Client: The target is DUF1249 domain-containing protein, with this sequence: MIKDVKRQRYQFDLAALQRLAAVNYAALLKVVAQMKQGGERLIKVGQHLHFRVAVLQRAPYTTDIRIKQQALNKQLPGLVEAELEVRLYHDAQLAEVTRSQHVQRLQPVYQQPNPAMHQSNEKFQVNKFLQEWLELIRERGLATEY

The starting minibinder is: GLTPKERSKAMKKKIRALMKEEKAYFKAIHKALKALLKNATEPEDKLYFRMNIFLAETGYDYTMDGLNSLLAAQ

Computed backbone of the complex, before any changes:
Amino acid sequence: MIKDVKRQRYQFDLAALQRLAAVNYAALLKVVAQMKQGGERLIKVGQHLHFRVAVLQRAPYTTDIRIKQQALNKQLPGLVEAELEVRLYHDAQLAEVTRSQHVQRLQPVYQQPNPAMHQSNEKFQVNKFLQEWLELIRERGLATEY
Amino acid sequence: GLTPKERSKAMKKKIRALMKEEKAYFKAIHKALKALLKNATEPEDKLYFRMNIFLAETGYDYTMDGLNSLLAAQ
Repeated sequence: MIKDVKRQRYQFDLAALQRLAAVNYAALLKVVAQMKQGGERLIKVGQHLHFRVAVLQRAPYTTDIRIKQQALNKQLPGLVEAELEVRLYHDAQLAEVTRSQHVQRLQPVYQQPNPAMHQSNEKFQVNKFLQEWLELIRERGLATEY
Repeated sequence: GLTPKERSKAMKKKIRALMKEEKAYFKAIHKALKALLKNATEPEDKLYFRMNIFLAETGYDYTMDGLNSLLAAQ
């Protein structure tokens, strides 16, 4: 029963994922517009949260970006901060989360053999979280410091 | 040394022990994150905890799928 509902939702999400990727591309392009390869930007959101955005590589058809969410007053000190790697595809004008860090232990975790995302519904949810991050940055970000 | 059958049995035991440890860890961190989310008041804090709950759930599923595949291959 529960598995069947999950599979139905997976089948319906492809067009939504593509639209989300386009929205994220446009938003993220603005965040990194003035950044050079190797550059990093700190964006404060509210009282408790920073987003640390780094341009890892600029290539003719792609740009690789790392976005890390940092809470200023961690209430679960062993928790690994959420980090996304995102690839911009300039020819298609789409953004895709290519890597997300899994929370496994309060202590250092072992490396998984293949950290790639498993299913399209998981890809959708991670890209939806990216949209929410970018919306917070747009609406509430103080984008003035490196 | 160990025969192939004895190595397989020993490996299965190690895999099952890792699965048990991972399940206990996941239950603890998942419960803690849910409690933090319930008490969060700021939208950015709620998003932070919601995302960490999602990543913990997917990380657990991925890890257990991998360990179950290794177990079946023994």

Consultant: All structures and outcomes here are computed rather than measured, with each effect resting on how a predictive model rates the interface.

Client: What does p.Tyr48Phe do? This tyrosine, in the binder's second helix, touches the target's Leu49, Gln69 and Ala71 and hydrogen-bonds to its Glu81.

Consultant: Predicted binding is stronger, so this becomes the template, the design that further mutations build on. Phe48 loses the hydrogen bond but reaches the target's Leu79 and Val80, while binder Asn52 gains a hydrogen bond to the Val80 backbone. Closer packing against that nonpolar loop may explain the gain.

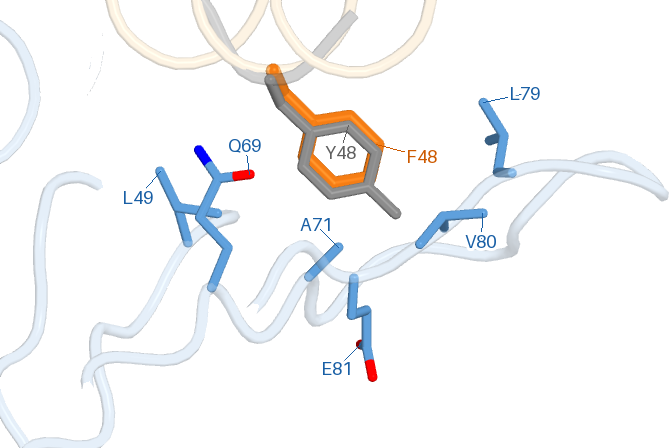
Binder p.Tyr48Phe near target Gln69, Ala71, Leu79 and Glu81, with the old side chain gray, the new one orange and target residues blue. Only one of the repeated predictions is pictured each time, with dashes for its possible hydrogen bonds; the text counts only contacts that most of the models share.

Client: And p.Glu42Tyr + p.Asn52Ile? Loop residue Glu42 grazes the target's Arg140, and Asn52 makes that backbone bond.

Consultant: Predicted affinity falls sharply. Tyr42 meets the target's His48. Ile52 still touches Val80, but its side chain cannot hydrogen-bond. That loss is a plausible cause, though either mutation could be responsible.

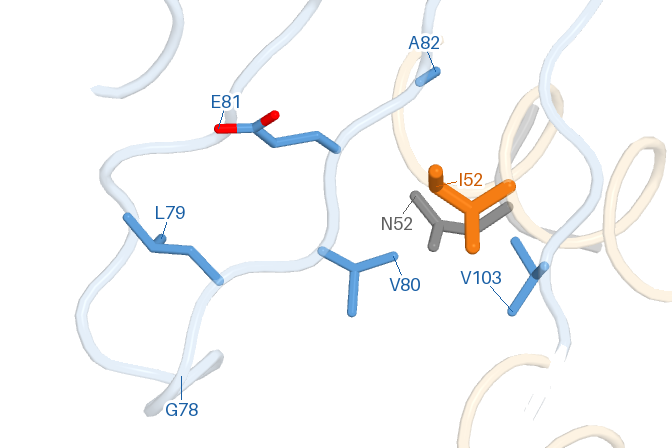
Binder p.Asn52Ile beside target Leu79, Val80 and Glu81.

Client: What about p.Glu42Lys + p.Ala56Glu + p.Gly66Glu? In the second helix, Ala56 brushes the target's Val103 and Gly66 has no stable partner.

Consultant: It ranks far lower, and the model cannot place the binder reliably. Lys42 might repel the target's Arg140, or Glu56 might fit poorly, but this round cannot separate the mutations.

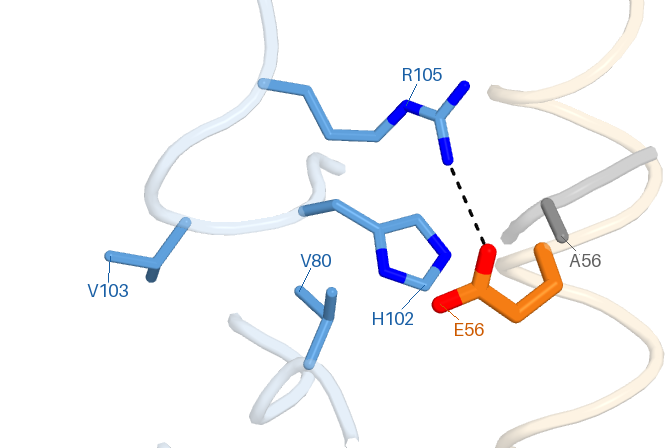
Binder p.Ala56Glu near target His102, Val103 and Arg105.

Client: Next is p.Leu36Ala + p.Arg50His. Leu36, in the first helix, rests on the target's Leu76. Arg50, in the second, lies against its Phe129 and forms a salt bridge with Glu132.

Consultant: The modelled interaction gets much weaker, with no dependable binding mode. Histidine is shorter than arginine and mostly neutral, so it probably cannot maintain the bridge. Shortening Leu36 could also contribute.

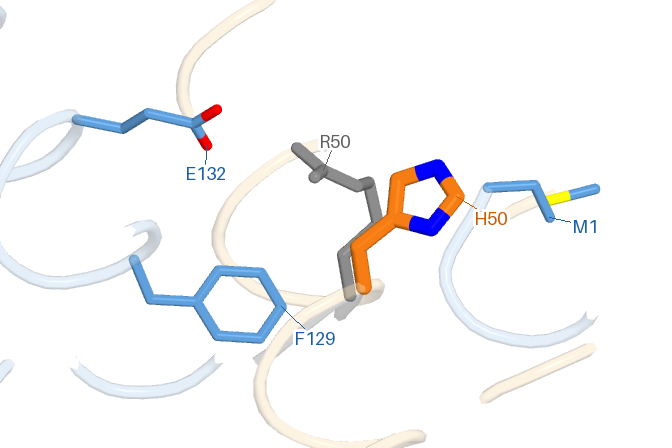
Binder p.Arg50His beside target Phe129 and Glu132.

Client: What happens with p.Ala56Glu alone, at that light contact with the target's Val103?

Consultant: Predicted binding is far weaker, and the placement is again uncertain. This mutation could therefore account for the third round by itself. A longer, charged side chain probably suits the nonpolar valine poorly. Even a light contact can mark a sensitive position.

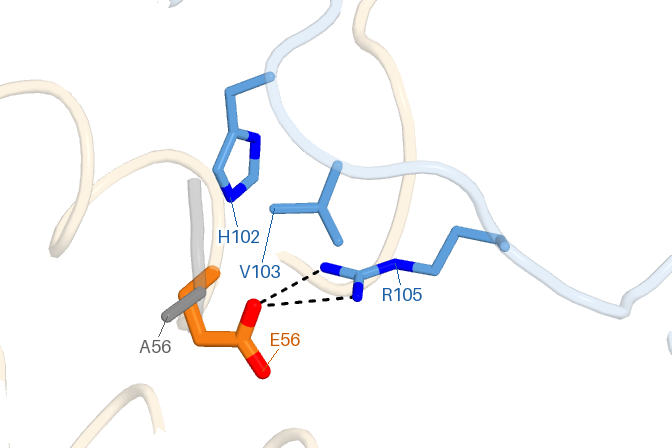
Binder p.Ala56Glu with target His102, Val103 and Arg105.

Client: How about p.Gly66Lys, where the glycine makes no lasting contact?

Consultant: Predicted affinity is essentially unchanged, and the template stays. Lys66 finds no steady partner either, which suggests this position lies outside the working interface.

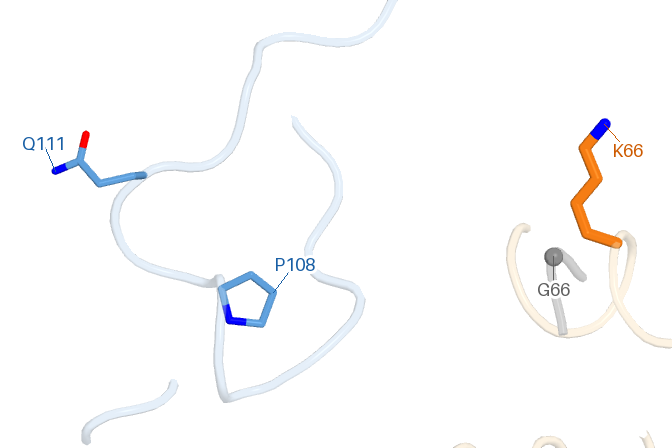
Binder p.Gly66Lys with target Pro108 and Gln111.

Client: And p.Leu55Phe? This second-helix leucine sits against the target's Ala82.

Consultant: The design ranks lower. Phe55 keeps Ala82 and reaches the target's His102, but binder Met51 loses Ala82, and binder Thr63 loses a hydrogen bond to the target's Gln104. The ring may be bulky enough to displace its neighbors.

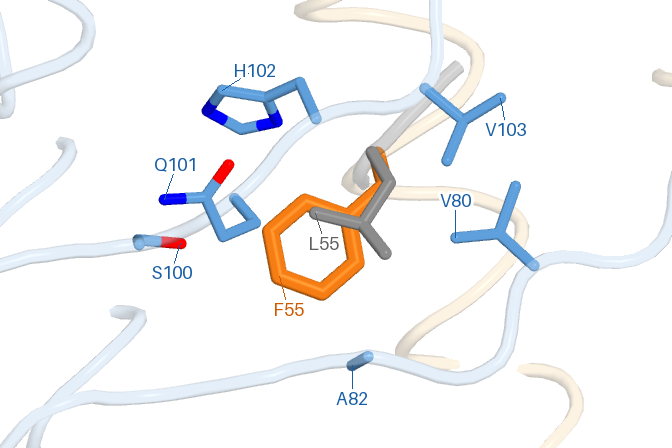
Binder p.Leu55Phe near target Ala82 and His102.

Client: What does p.Phe48Gly do? The ring covers the target's Gln69, Ala71, Leu79 and Val80.

Consultant: Predicted affinity falls. Glycine only skims Gln69, and binder Asn52 loses its backbone bond to Val80. The ring seems to fill this patch and support the neighboring bond, and glycine may also loosen the helix.

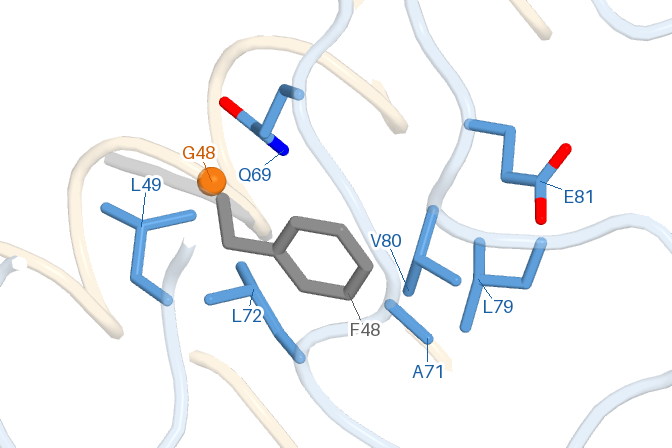
Binder p.Phe48Gly facing target Gln69, Ala71, Leu79 and Val80.

Client: Consider p.Arg50Glu + p.Asn52Phe + p.Gly59Asn. Arg50 pairs with the target's Glu132, Asn52 bonds to its Val80, and Gly59, further along the helix, lightly meets its His102, Val103 and Gln104.

Consultant: Predicted binding is much weaker, and no trustworthy complex emerges. Glu50 would face a like charge, Phe52 cannot make the side-chain hydrogen bond, and Asn59 adds bulk. Any of these could matter.

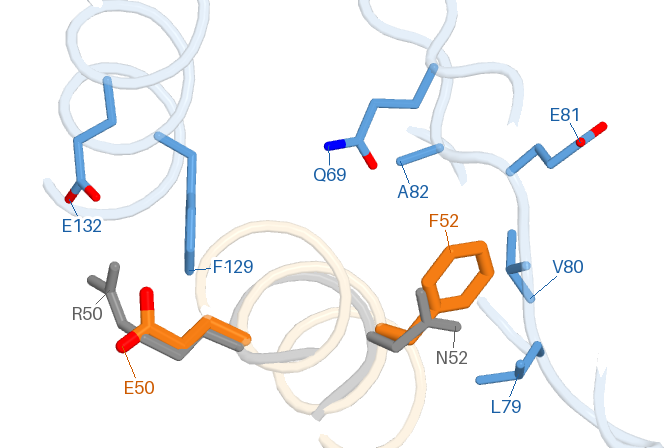
Binder p.Arg50Glu + p.Asn52Phe, overlaid on the earlier design's pose, near target Val80, Phe129 and Glu132.

Client: What about p.Ile29Val + p.Gln74Leu? Ile29, in the first helix, touches the target's Gly78, while the binder's terminal Gln74 has no regular contact.

Consultant: It ranks about level with the template, which stays. Neither new side chain holds a steady contact, so isoleucine's touch on Gly78 apparently contributes little.

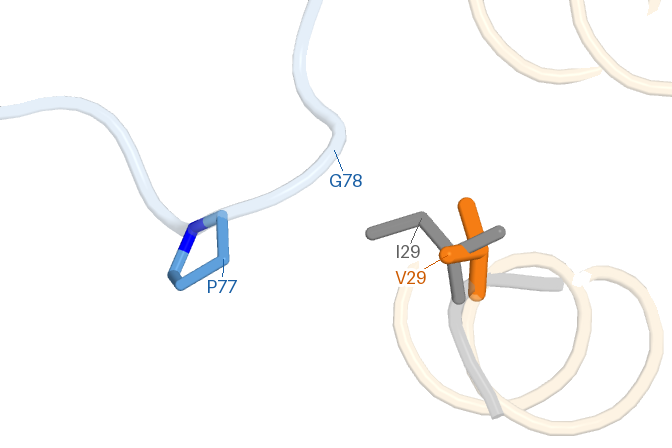
Binder p.Ile29Val near target Pro77 and Gly78.

Client: And p.Leu47Arg + p.Arg50Gln + p.Ala73Glu? Leu47 nestles among the target's Phe129, Glu132, Trp133 and Leu136. Arg50 makes its salt bridge, and Ala73 has no consistent partner.

Consultant: Predicted affinity falls steeply, leaving the binder's position unresolved. Arg47 would put a charge into a largely nonpolar patch, while Gln50 gives up the charge that pairs with Glu132. Both are plausible causes, and neither is isolated.

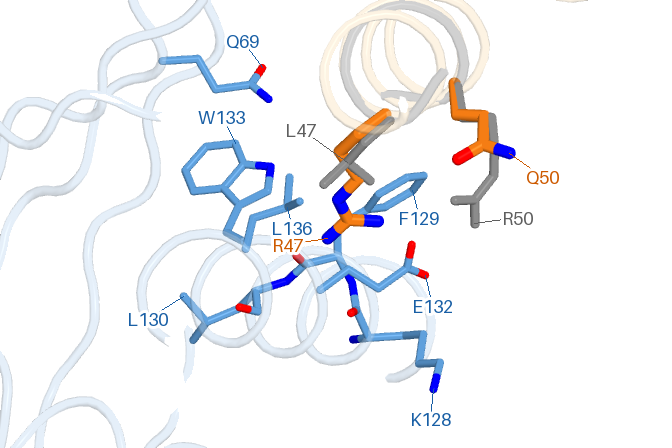
Binder p.Leu47Arg + p.Arg50Gln, overlaid on the earlier design's pose, with target Phe129, Glu132, Trp133 and Leu136.

Client: How does p.Asp45Ser + p.Phe49Leu fare? Both are in the second helix, where Asp45 grazes the target's His48 and Phe49 leans on its Leu79.

Consultant: The modelled interaction holds about steady, so the template is kept. Ser45 still grazes His48, and Leu49 of the binder only brushes Leu79. These contacts look peripheral.

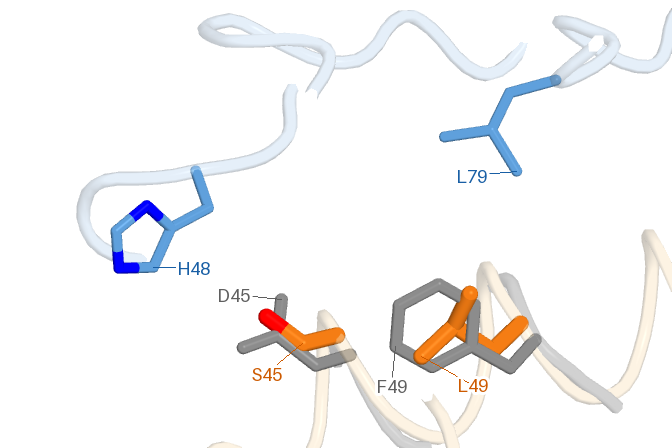
Binder p.Asp45Ser + p.Phe49Leu beside target His48 and Leu79.

Client: Next is p.Ile29Phe + p.Leu47Ile + p.Asn52Gln. The old residues meet the target at Gly78, the patch around Trp133, and Leu79 and Val80, respectively.

Consultant: Predicted binding is stronger, and this is the new template. Phe29 spans the target's Leu76 and Gly78. Ile47 keeps Glu132 and Leu136 but loses Phe129 and Trp133, and Gln52 preserves the Val80 backbone bond. Binder Glu42 also gains a salt bridge to the target's Arg140. Wider coverage of the Leu76 loop may help, but no single mutation can take the credit.

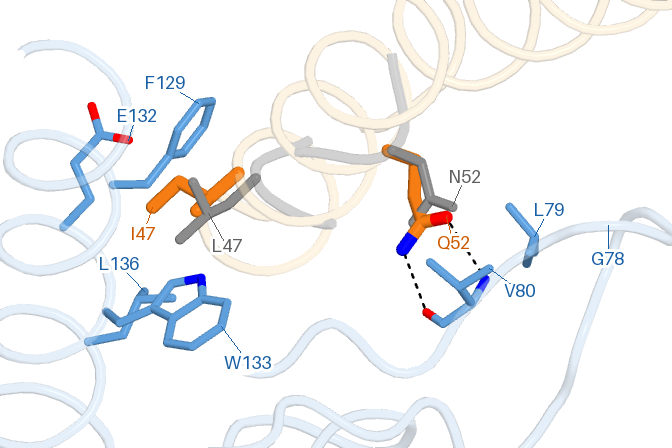
Binder p.Leu47Ile + p.Asn52Gln with target Leu79, Val80, Glu132 and Leu136.

Client: What does p.Leu36Ser do to the leucine resting on the target's Leu76?

Consultant: Predicted affinity hardly moves, and the template stands. Ser36 makes only faint contact with Leu76, so the leucine seems dispensable here. That points toward p.Arg50His as the cause in the fourth round, although the template and the replacement at 36 both differ.

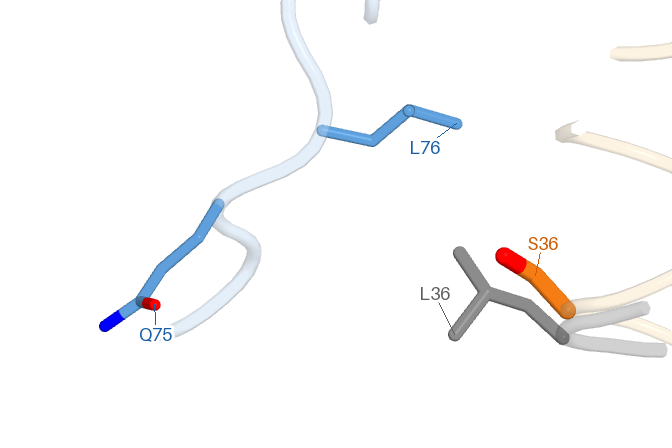
Binder p.Leu36Ser beside target Gln75 and Leu76.

Client: And p.Thr58Glu + p.Gly59Trp? In this template, Thr58 hydrogen-bonds to the target's His102, and Gly59 skims its Val103 and Gln104.

Consultant: The modelled interaction gets weaker. Glu58 sits close to the like-charged target Glu122, and Trp59 presses on His102 and Gln104. Binder Tyr62 loses both its His102 contact and its hydrogen bond to Glu122. Repulsion, crowding or both could be responsible.

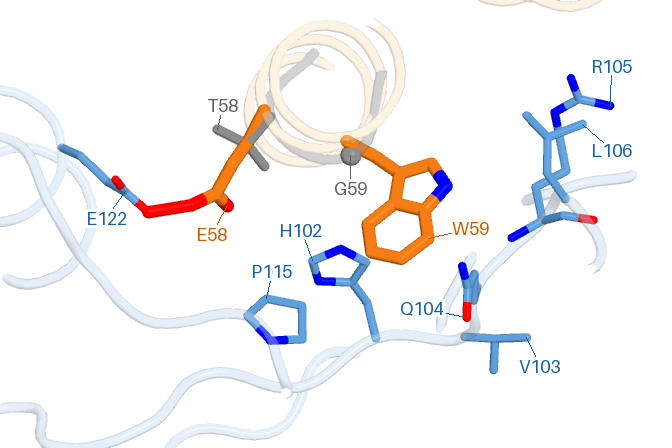
Binder p.Thr58Glu + p.Gly59Trp near target His102, Gln104 and Glu122.

Client: What about p.Pro43Asn + p.Phe48Tyr? Pro43, at the start of the second helix, brushes the target's Leu136 and Arg140. Phe48 now contacts the target's Leu49, Gln69, Ala71 and Leu79.

Consultant: This ranks higher and becomes the template. Asn43 only grazes Leu136, Tyr48 keeps those contacts except Leu79, and binder Glu42 loses its salt bridge. The contacts do not explain the gain. Since the first round favored phenylalanine, either the preference at 48 depends on its surroundings or Asn43 supplies the benefit.

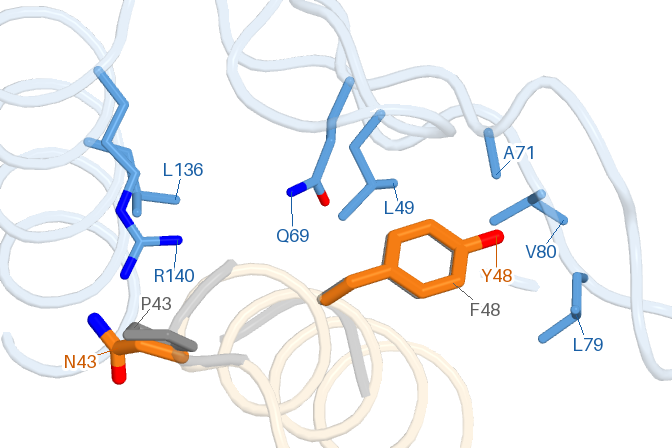
Binder p.Pro43Asn + p.Phe48Tyr with target Leu49, Gln69, Ala71 and Leu136.

Client: And p.Gly59Ile alone, where glycine just meets the target's Val103 and Gln104?

Consultant: Predicted binding is weaker, so the mutation is dropped. Ile59 does make contact with Val103, but the helix may need to pass too close to this loop for a large side chain. That would also fit the asparagine and tryptophan variants, though they carried other mutations.

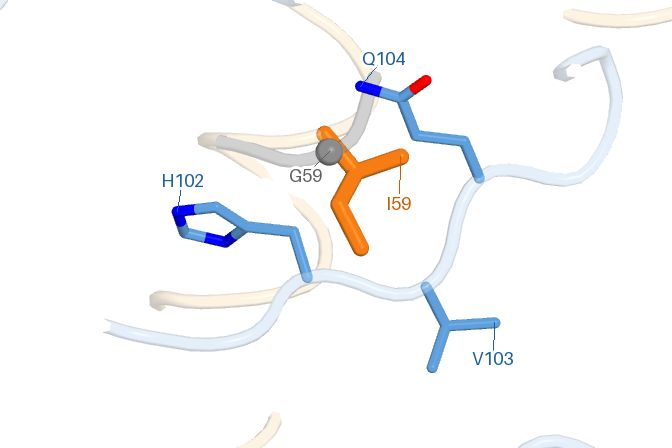
Binder p.Gly59Ile beside target His102, Val103 and Gln104.

Client: Which design comes out best overall?

Consultant: The template from the sixteenth round, which ranks far higher than the start and has a confidently predicted interface. It carries p.Ile29Phe + p.Pro43Asn + p.Leu47Ile + p.Asn52Gln, with position 48 back at tyrosine. Its sequence is: GLTPKERSKAMKKKIRALMKEEKAYFKAFHKALKALLKNATENEDKIYFRMQIFLAETGYDYTMDGLNSLLAAQ

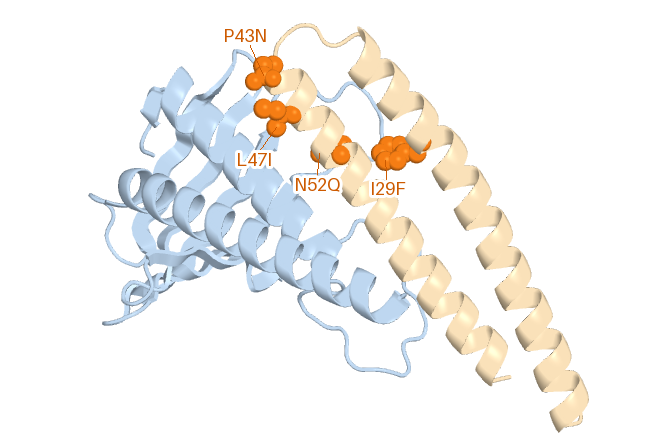
The whole final complex, with the target pale blue, the binder pale orange and side chains that differ from the start as orange spheres.

Client: So what does this target want from a binder?

Consultant: The predictions favor a second helix that lays nonpolar side chains along the target. Binder Ile47, Met51 and Phe54 cover the target helix bearing Val126, Phe129, Trp133 and Leu136, while Leu55 meets the target's Ala82. Position 48 favors an aromatic ring over the target's Gln69 and Ala71, and 52 an amide that bonds to its Val80 backbone.

Polar contacts surround this core: binder Arg50 with target Glu132, binder Glu44 with target Arg140, and binder Tyr62 with target Glu122. From the first helix, Glu22 pairs with the target's Arg105 and Phe29 covers its Leu76 loop. Several of these binder residues, including Met51 and Phe54, are never mutated, so their roles rest on modelled contacts alone.

The predictions favor keeping 56 and 59 small, and disfavor glutamate at 56, phenylalanine at 55 and glycine at 48. Less certainly, because these mutations come in combinations, they argue against replacing Arg50, a charge at 47, a nonpolar residue at 52 and an acid at 58. Binder positions 36, 45, 49, 66 and 74 appear more forgiving.